# Editing a nanobody against an HxlR-family regulator

The target was an HxlR-family DNA-binding transcriptional regulator from Bacillota.

Target sequence: MAKKKSEFENPYEEKCSIVYAMSLIGAKWKIPVLWHLAHYEILHYNELKRHLKGVTNTVLTRCLRELEQDSIVLRKSDGSVPPSVTYELTDLGKELIPALNGLYKWGDDHKTNASKI

Starting nanobody, numbered sequentially along the chain: QVQLVESGGGMVQPGGSLRLSCAASGFKLDFDSMSWVRRAPGKGPEWVSTIKVFSDDTNYADSVKGRFTISRDNAKNTLYLQMNSLKPEDTALYYCAARLPLDDGVHWGQGTQVTVSS

Modelled complex:
Amino acid sequence: MAKKKSEFENPYEEKCSIVYAMSLIGAKWKIPVLWHLAHYEILHYNELKRHLKGVTNTVLTRCLRELEQDSIVLRKSDGSVPPSVTYELTDLGKELIPALNGLYKWGDDHKTNASKI
Amino acid sequence: QVQLVESGGGMVQPGGSLRLSCAASGFKLDFDSMSWVRRAPGKGPEWVSTIKVFSDDTNYADSVKGRFTISRDNAKNTLYLQMNSLKPEDTALYYCAARLPLDDGVHWGQGTQVTVSS
Repeated sequence: MAKKKSEFENPYEEKCSIVYAMSLIGAKWKIPVLWHLAHYEILHYNELKRHLKGVTNTVLTRCLRELEQDSIVLRKSDGSVPPSVTYELTDLGKELIPALNGLYKWGDDHKTNASKI
Repeated sequence: QVQLVESGGGMVQPGGSLRLSCAASGFKLDFDSMSWVRRAPGKGPEWVSTIKVFSDDTNYADSVKGRFTISRDNAKNTLYLQMNSLKPEDTALYYCAARLPLDDGVHWGQGTQVTVSS
């Protein structure tokens, strides 16, 4: 039984759509990055890092690279020396925000209740 | 760059109405709870009204309940305060305010003057 998984893949096999979404935005800092870019529209790297208390440069840089590779975030450079780099949501990235609003509302409602308890 | 610009103030007689506007730029105002605050001559700031993030939930100071209505138009990125049945004690410089996560403080506009006098 030394058979590789998916060696003869069924072409009708579908992954759960929430699993797909989490594969794009499920890492710890990705949703927070998306939220702040939606809120402020355009941010520099250091502004993003200041919003994301506790994130390291290594983690934030990888997070932004992956979001850019997945076409969720747009990185812009103005060509200056030293370069000025900004980040913003693509149209695809903006389509996620209505779903994140619900998560924000849930978090806001329950963090206040939890701190009182 | 974050900016809040208030407008719509003026002089009005008691019992009159005004509608204040606050245009936001550099951030989307529906991502914040937005407030109106006023400062009467010789007094400190007084909270007037708040509209909560992503909802129609509104709160008012007792002194303005039933007379003032806070609202927003997210497409125009603009906050409003409809002020009816104005009284001389409503005379103040009115500011819109946002607590943005980037800053530890509250952002204010320049304010708009409302003067109610007979």

All structures and binding outcomes here were predicted by computation, not measured.

## Positions in CDR1 and CDR2

The first variant combined F31M in the binder's CDR1 loop with V53D in CDR2, and predicted binding was weaker. It traded an aromatic ring for a flexible chain and a hydrophobic group for an acid. Neither it nor the start could be placed reliably on the target, so contacts offered no explanation.

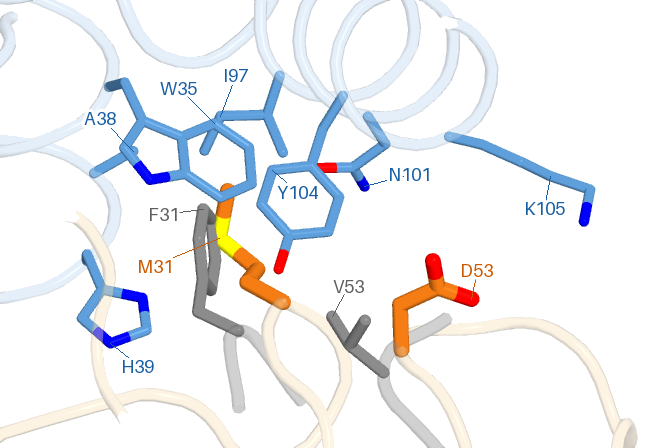
F31M and V53D near target W35, H39 and Y104, with old side chains gray, new ones orange and target residues blue. Here and below, any dashes link polar atoms that lie close in one sampled model; only those that persist from model to model count as bonds in the text.

G26K with K28H, both in CDR1, was predicted to be harmful. A lysine replaced a flexible glycine, while the existing lysine became a mostly neutral histidine. Again there was no dependable pose to interpret, and the start remained the working design.

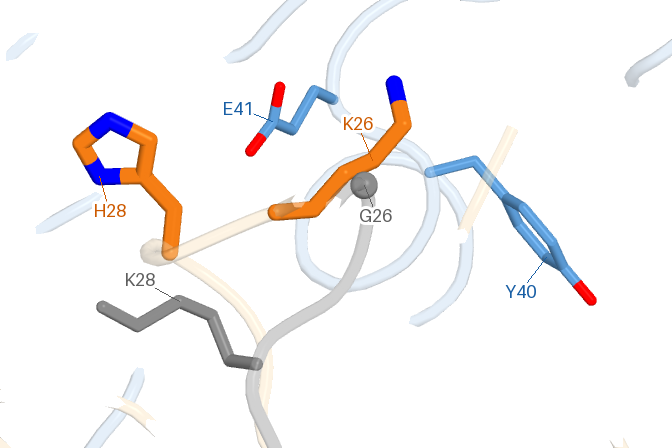
G26K and K28H near target Y40 and E41, with the old binder laid onto the new pose.

V53P alone made predicted binding stronger and became the working design. The nanobody now adopted a credible pose, with its P53 against target Y104. Proline restricts the backbone and sits well on aromatic rings, so it may have both shaped CDR2 and supplied a suitable surface.

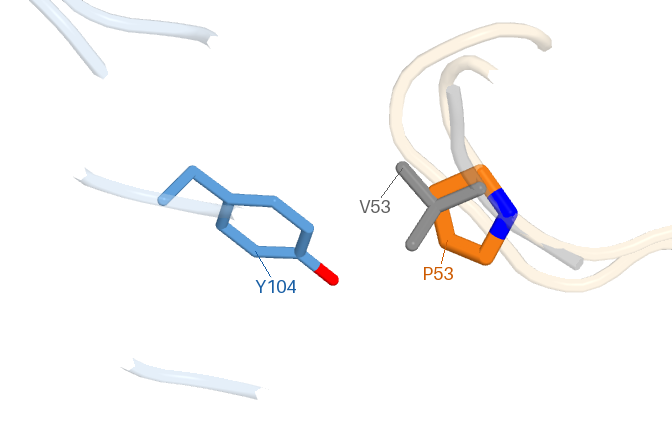
V53P beside target Y104.

## Around target W35, H39 and Y104

D32Y with F54W was predicted to be very harmful. Binder D32 had formed a hydrogen bond with target H39, and binder F54 had rested against target W35, N101 and Y104. Both replacements were bulkier, and either might have crowded its site, since the pose became uncertain.

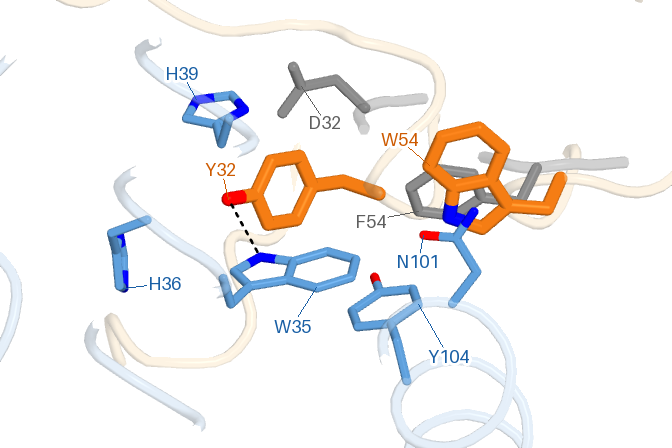
D32Y and F54W among target W35, H39, N101 and Y104.

Predicted binding was much weaker with F27D and F31M. These CDR1 phenylalanines had lain along a target helix, F27 against its H39 and Y40, and F31 against its W35, A38 and H39. The variant had no reliable placement, plausibly because an acid and a methionine could not replace two broad rings.

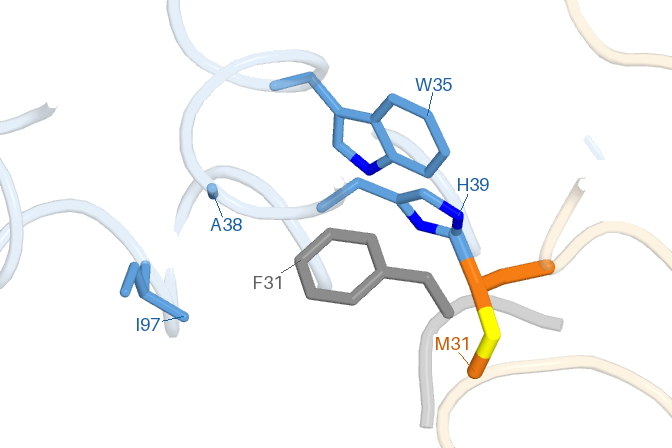
F31M beside target W35, A38, H39 and I97.

The pair G26E and F27Y was predicted to be very harmful too. Binder G26 had only grazed target Y40, which the neighbouring F27 also contacted. Tyrosine preserved the ring, yet the pose became unclear. The added hydroxyl, the new charge or the loss of glycine's flexibility could each have been responsible.

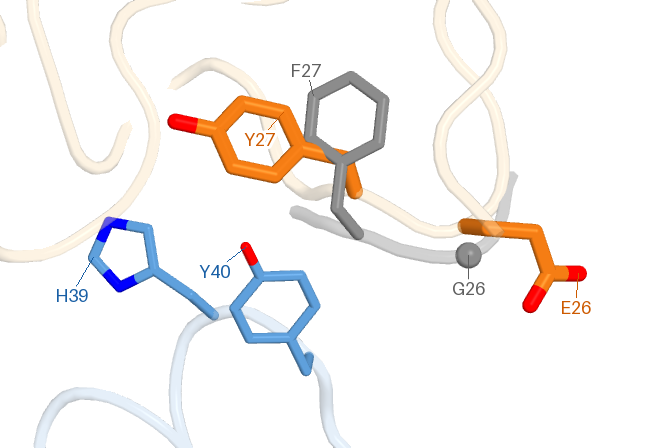
G26E and F27Y near target H39 and Y40.

Combining P53D in CDR2 with L102W in CDR3 left predicted binding far weaker. The proline had met target Y104, and the leucine had leaned on target R50 and H51. Aspartate may suit an aromatic face poorly, and tryptophan may have been too large, but no trustworthy pose remained to inspect.

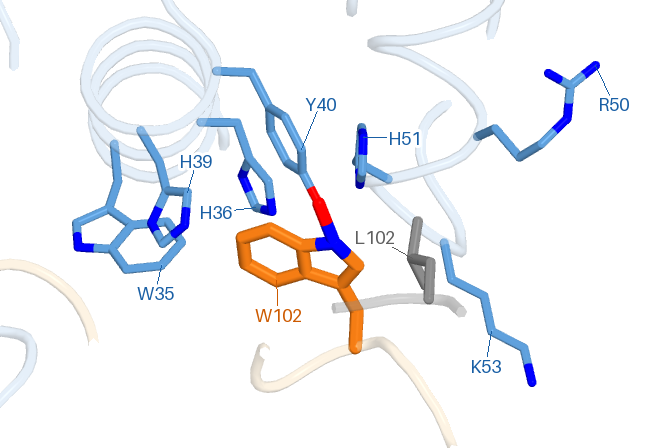
L102W with target W35, H36, R50 and H51.

On its own, P53H was predicted to be very harmful. Without the proline against target Y104, the nanobody could no longer be positioned with confidence. Histidine can stack on tyrosine, so the result suggested that proline's compactness or backbone constraint mattered more than simply having a ring.

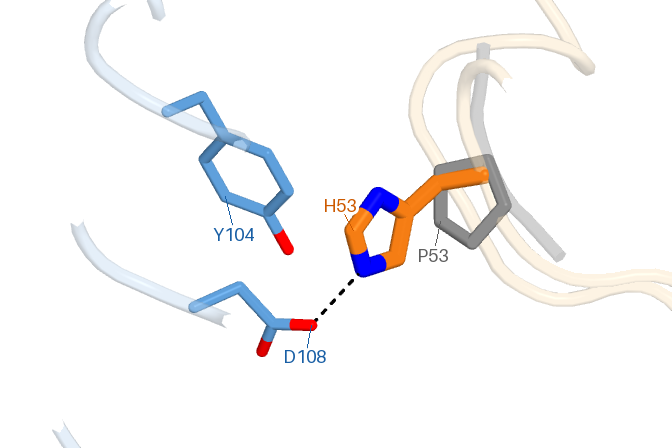
P53H near target Y104 and D108.

With D32S and S33E in CDR1, predicted binding was much weaker. The edits moved an acid from binder position 32, where it had hydrogen-bonded to target H39, to position 33, which had no consistent partner. The pose became doubtful, perhaps because the acid needed its original location or because glutamate disturbed the loop.

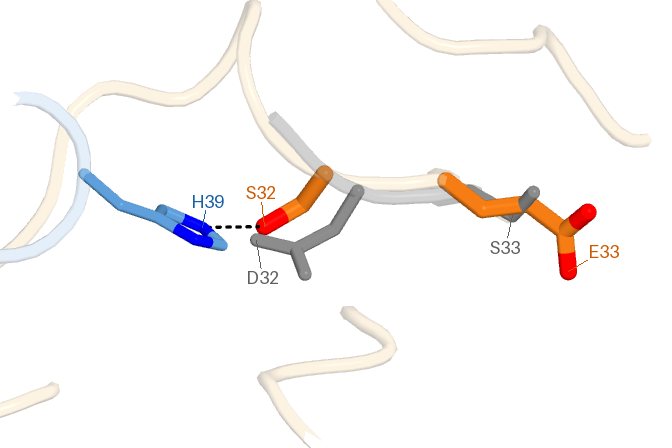
D32S and S33E near target H39.

F31A together with P101V was predicted to be very harmful. Alanine removed the ring that had covered target W35, A38 and H39, while valine replaced a CDR3 proline that had also touched H39. No convincing pose emerged, and lost packing could not be separated from a possible loosening of CDR3.

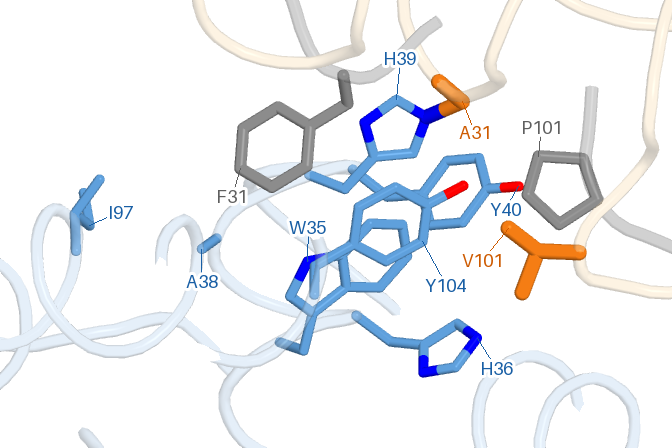
F31A and P101V with target W35, A38, H39 and Y104.

The variant carrying K28N and P53M had weaker predicted binding. Binder K28 had lain against target E41 and shared a backbone-to-backbone hydrogen bond with target H39. Asparagine could in principle keep that bond, which made the loss of proline a reasonable suspect, although the uncertain pose left this open. The working design still carried only V53P.

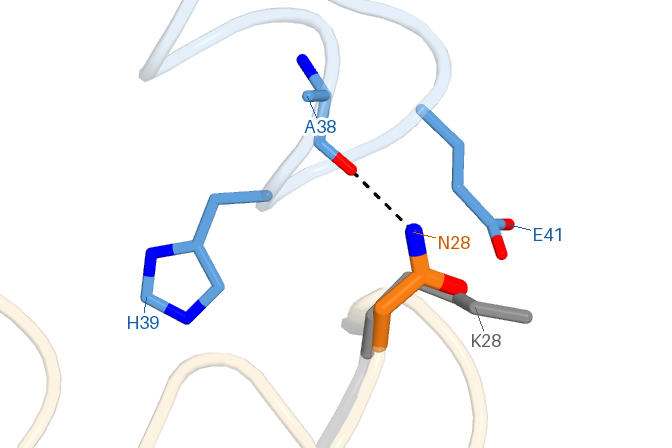
K28N beside target A38, H39 and E41.

## The aromatic patch and its acidic edge

F31L with L100F made predicted binding much stronger, and both edits entered the working design. In CDR3, L100 had only brushed target H39 and Y40, whereas F100 packed against target W35, H36 and H39. Binder L31 kept the contacts with target W35, A38 and H39 and added I97.

The pose also shifted. Binder K52 gained a salt bridge to target D108, binder F54 reached target I97, and binder D57 came close to the similarly charged target D109. Meanwhile, binder F27, P101 and L102 lost their contacts with target Y40, H39 and H51, respectively. A new ring among aromatic neighbours was an attractive explanation for the gain, but neither edit was tested alone.

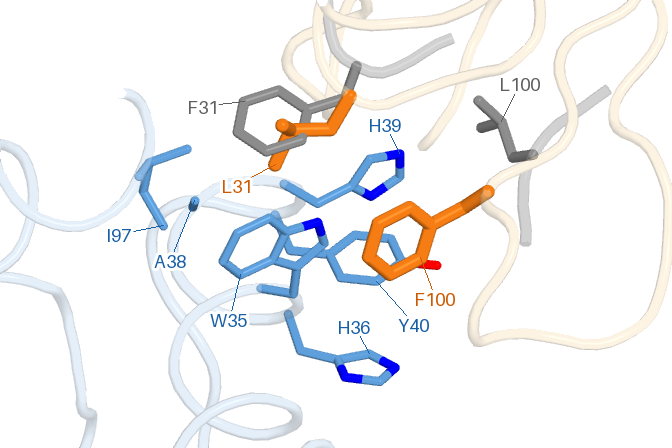
F31L and L100F among target W35, H36, A38, H39 and I97.

L31F with D57Q was predicted to be helpful, and this variant became the working design. The restored F31 touched the same target residues as leucine had. In CDR2, neutral Q57 only skimmed target K105 and D109, probably easing the repulsion between acids.

Binder F27 regained target Y40, and binder P101 and L102 picked up target Y104 and P32, respectively, while binder F54 lost target I97. The benefit could have come from either edit or both.

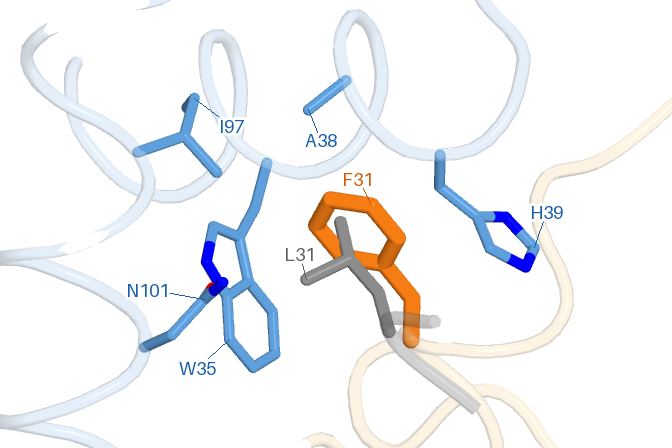
L31F beside target W35, A38, H39 and I97.

Predicted binding was far weaker after the single edit F31V. Phenylalanine had spanned target W35, A38, H39 and I97, and with valine no dependable pose remained. Since leucine had reached all of these residues, valine was probably too short, or branched too near the backbone, to fill the site.

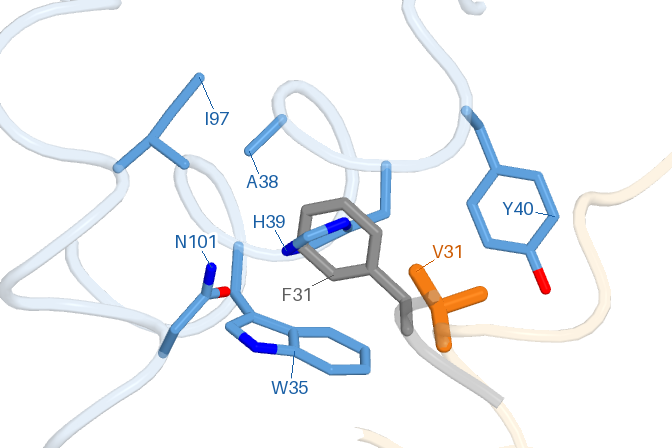
F31V with target W35, A38, H39 and I97.

Q57T was predicted to be harmless but offered no advantage, so the working design kept glutamine. The faint contacts with target K105 and D109 disappeared, and threonine found no lasting partner. Those contacts therefore seemed to contribute little, and any earlier benefit at this position more likely came from removing the negative charge.

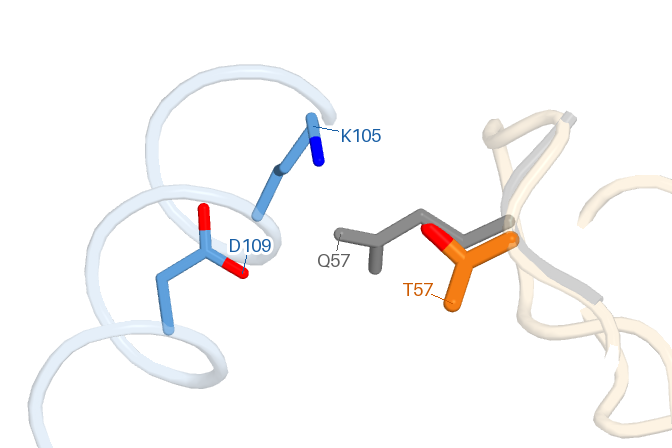
Q57T near target K105 and D109.

## Around target H36, H39 and Y40

F27V in CDR1 was predicted to be harmful. Valine still met target H39 and Y40, although binder L102 lost its contact with target P32. The smaller side chain presumably covered the two target rings less fully, even though its partners were unchanged.

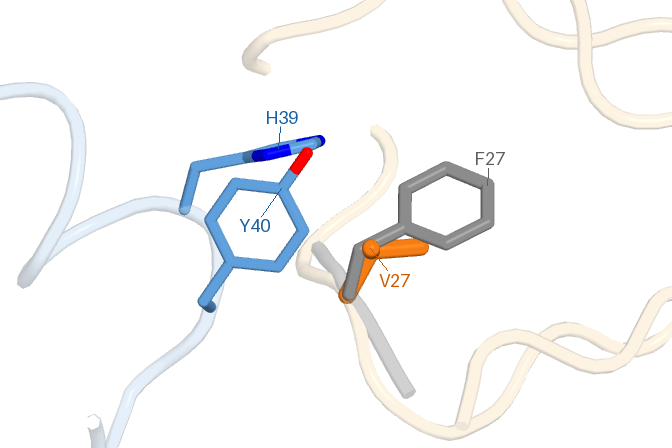
F27V beside target H39 and Y40.

Pairing Q57S with F100P gave much weaker predicted binding. Binder P100 retained target H39 but lost W35 and H36, and binder S57 made no steady contact. Binder F31, D32 and L102 also lost packing against target I97, H39 and P32, respectively.

New salt bridges, from binder K28 to target E41 and binder D104 to target K53, did not compensate. Because position 57 had tolerated threonine, the proline was the likelier cause.

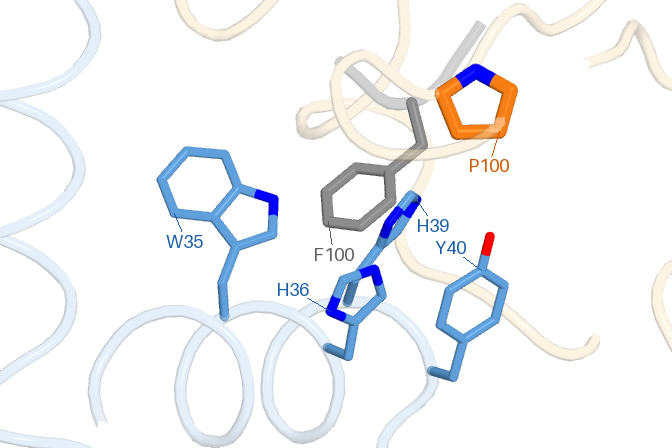
F100P with target W35, H36, H39 and Y40.

G26L with D103Y was predicted to be very harmful. Leucine, like glycine, hardly touched target Y40. In CDR3, however, D103 had hydrogen-bonded to target H36, Y40 and H51, whereas tyrosine merely grazed H51. The salt bridge to target D108 also disappeared, as did packing on target I97 and P32 by binder F31 and L102. The lost hydrogen bonds were a likely cause, though a cost from replacing glycine could not be excluded.

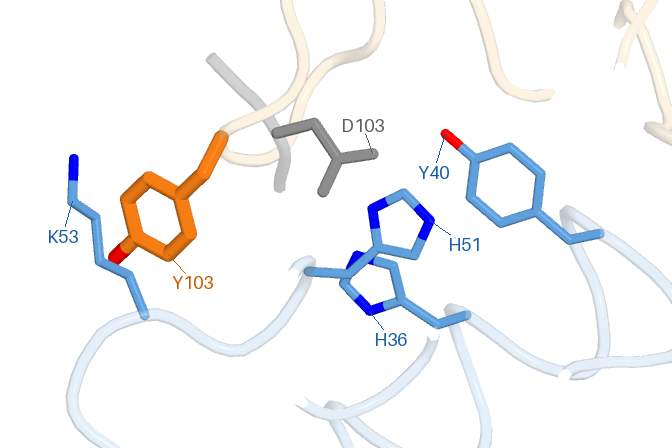
D103Y near target H36, Y40, H51 and K53.

For F27N with F54V, predicted binding was far weaker. The edits removed a CDR1 ring from target H39 and Y40 and a CDR2 ring from target W35, N101 and Y104. The nanobody had no reliable placement, consistent with lost packing at either site or both.

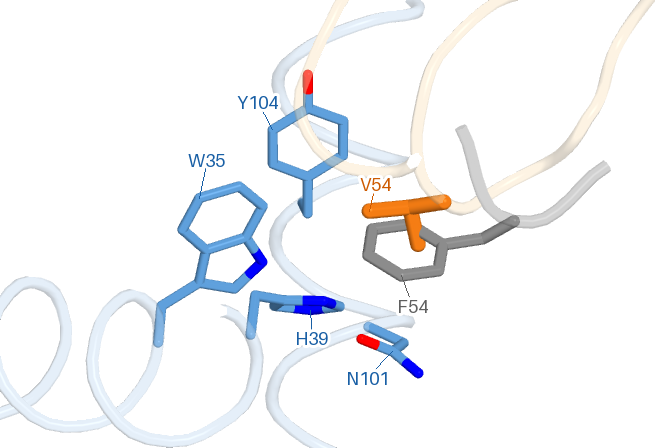
F54V beside target W35, H39, N101 and Y104.

## The interface as a whole

The best design was the variant produced by L31F with D57Q, which differed from the start by V53P, D57Q and L100F. Its predicted binding was much stronger than the start's, and its interface was modelled with moderate confidence.

Final sequence: QVQLVESGGGMVQPGGSLRLSCAASGFKLDFDSMSWVRRAPGKGPEWVSTIKPFSDQTNYADSVKGRFTISRDNAKNTLYLQMNSLKPEDTALYYCAARFPLDDGVHWGQGTQVTVSS

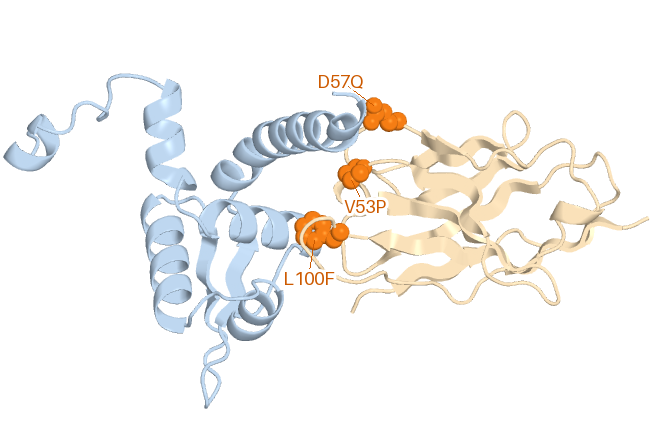
The final complex, with the target pale blue, the binder pale orange and side chains that differ from the start as orange spheres.

The predictions favored broad hydrophobic side chains around the target helix bearing W35, H36, H39 and Y40. Phenylalanines at binder positions 27, 31, 54 and 100 carried this packing, with leucine also accommodated at 31. Proline was preferred at binder position 53, against target Y104, while binder P101 and L102 extended the CDR3 surface.

The favored polar contacts joined binder D32 to target H39, binder D103 to target H36, Y40 and H51, and binder K52 to target D108, though none was tested in isolation. Near target D109, a neutral glutamine or threonine suited binder position 57.

The clearest edits to avoid were valine at binder position 27 or 31 and histidine at 53. Less directly, the paired edits argued against replacing binder G26, D32, F54, F100 or D103, and against expecting new salt bridges to make up for lost aromatic packing.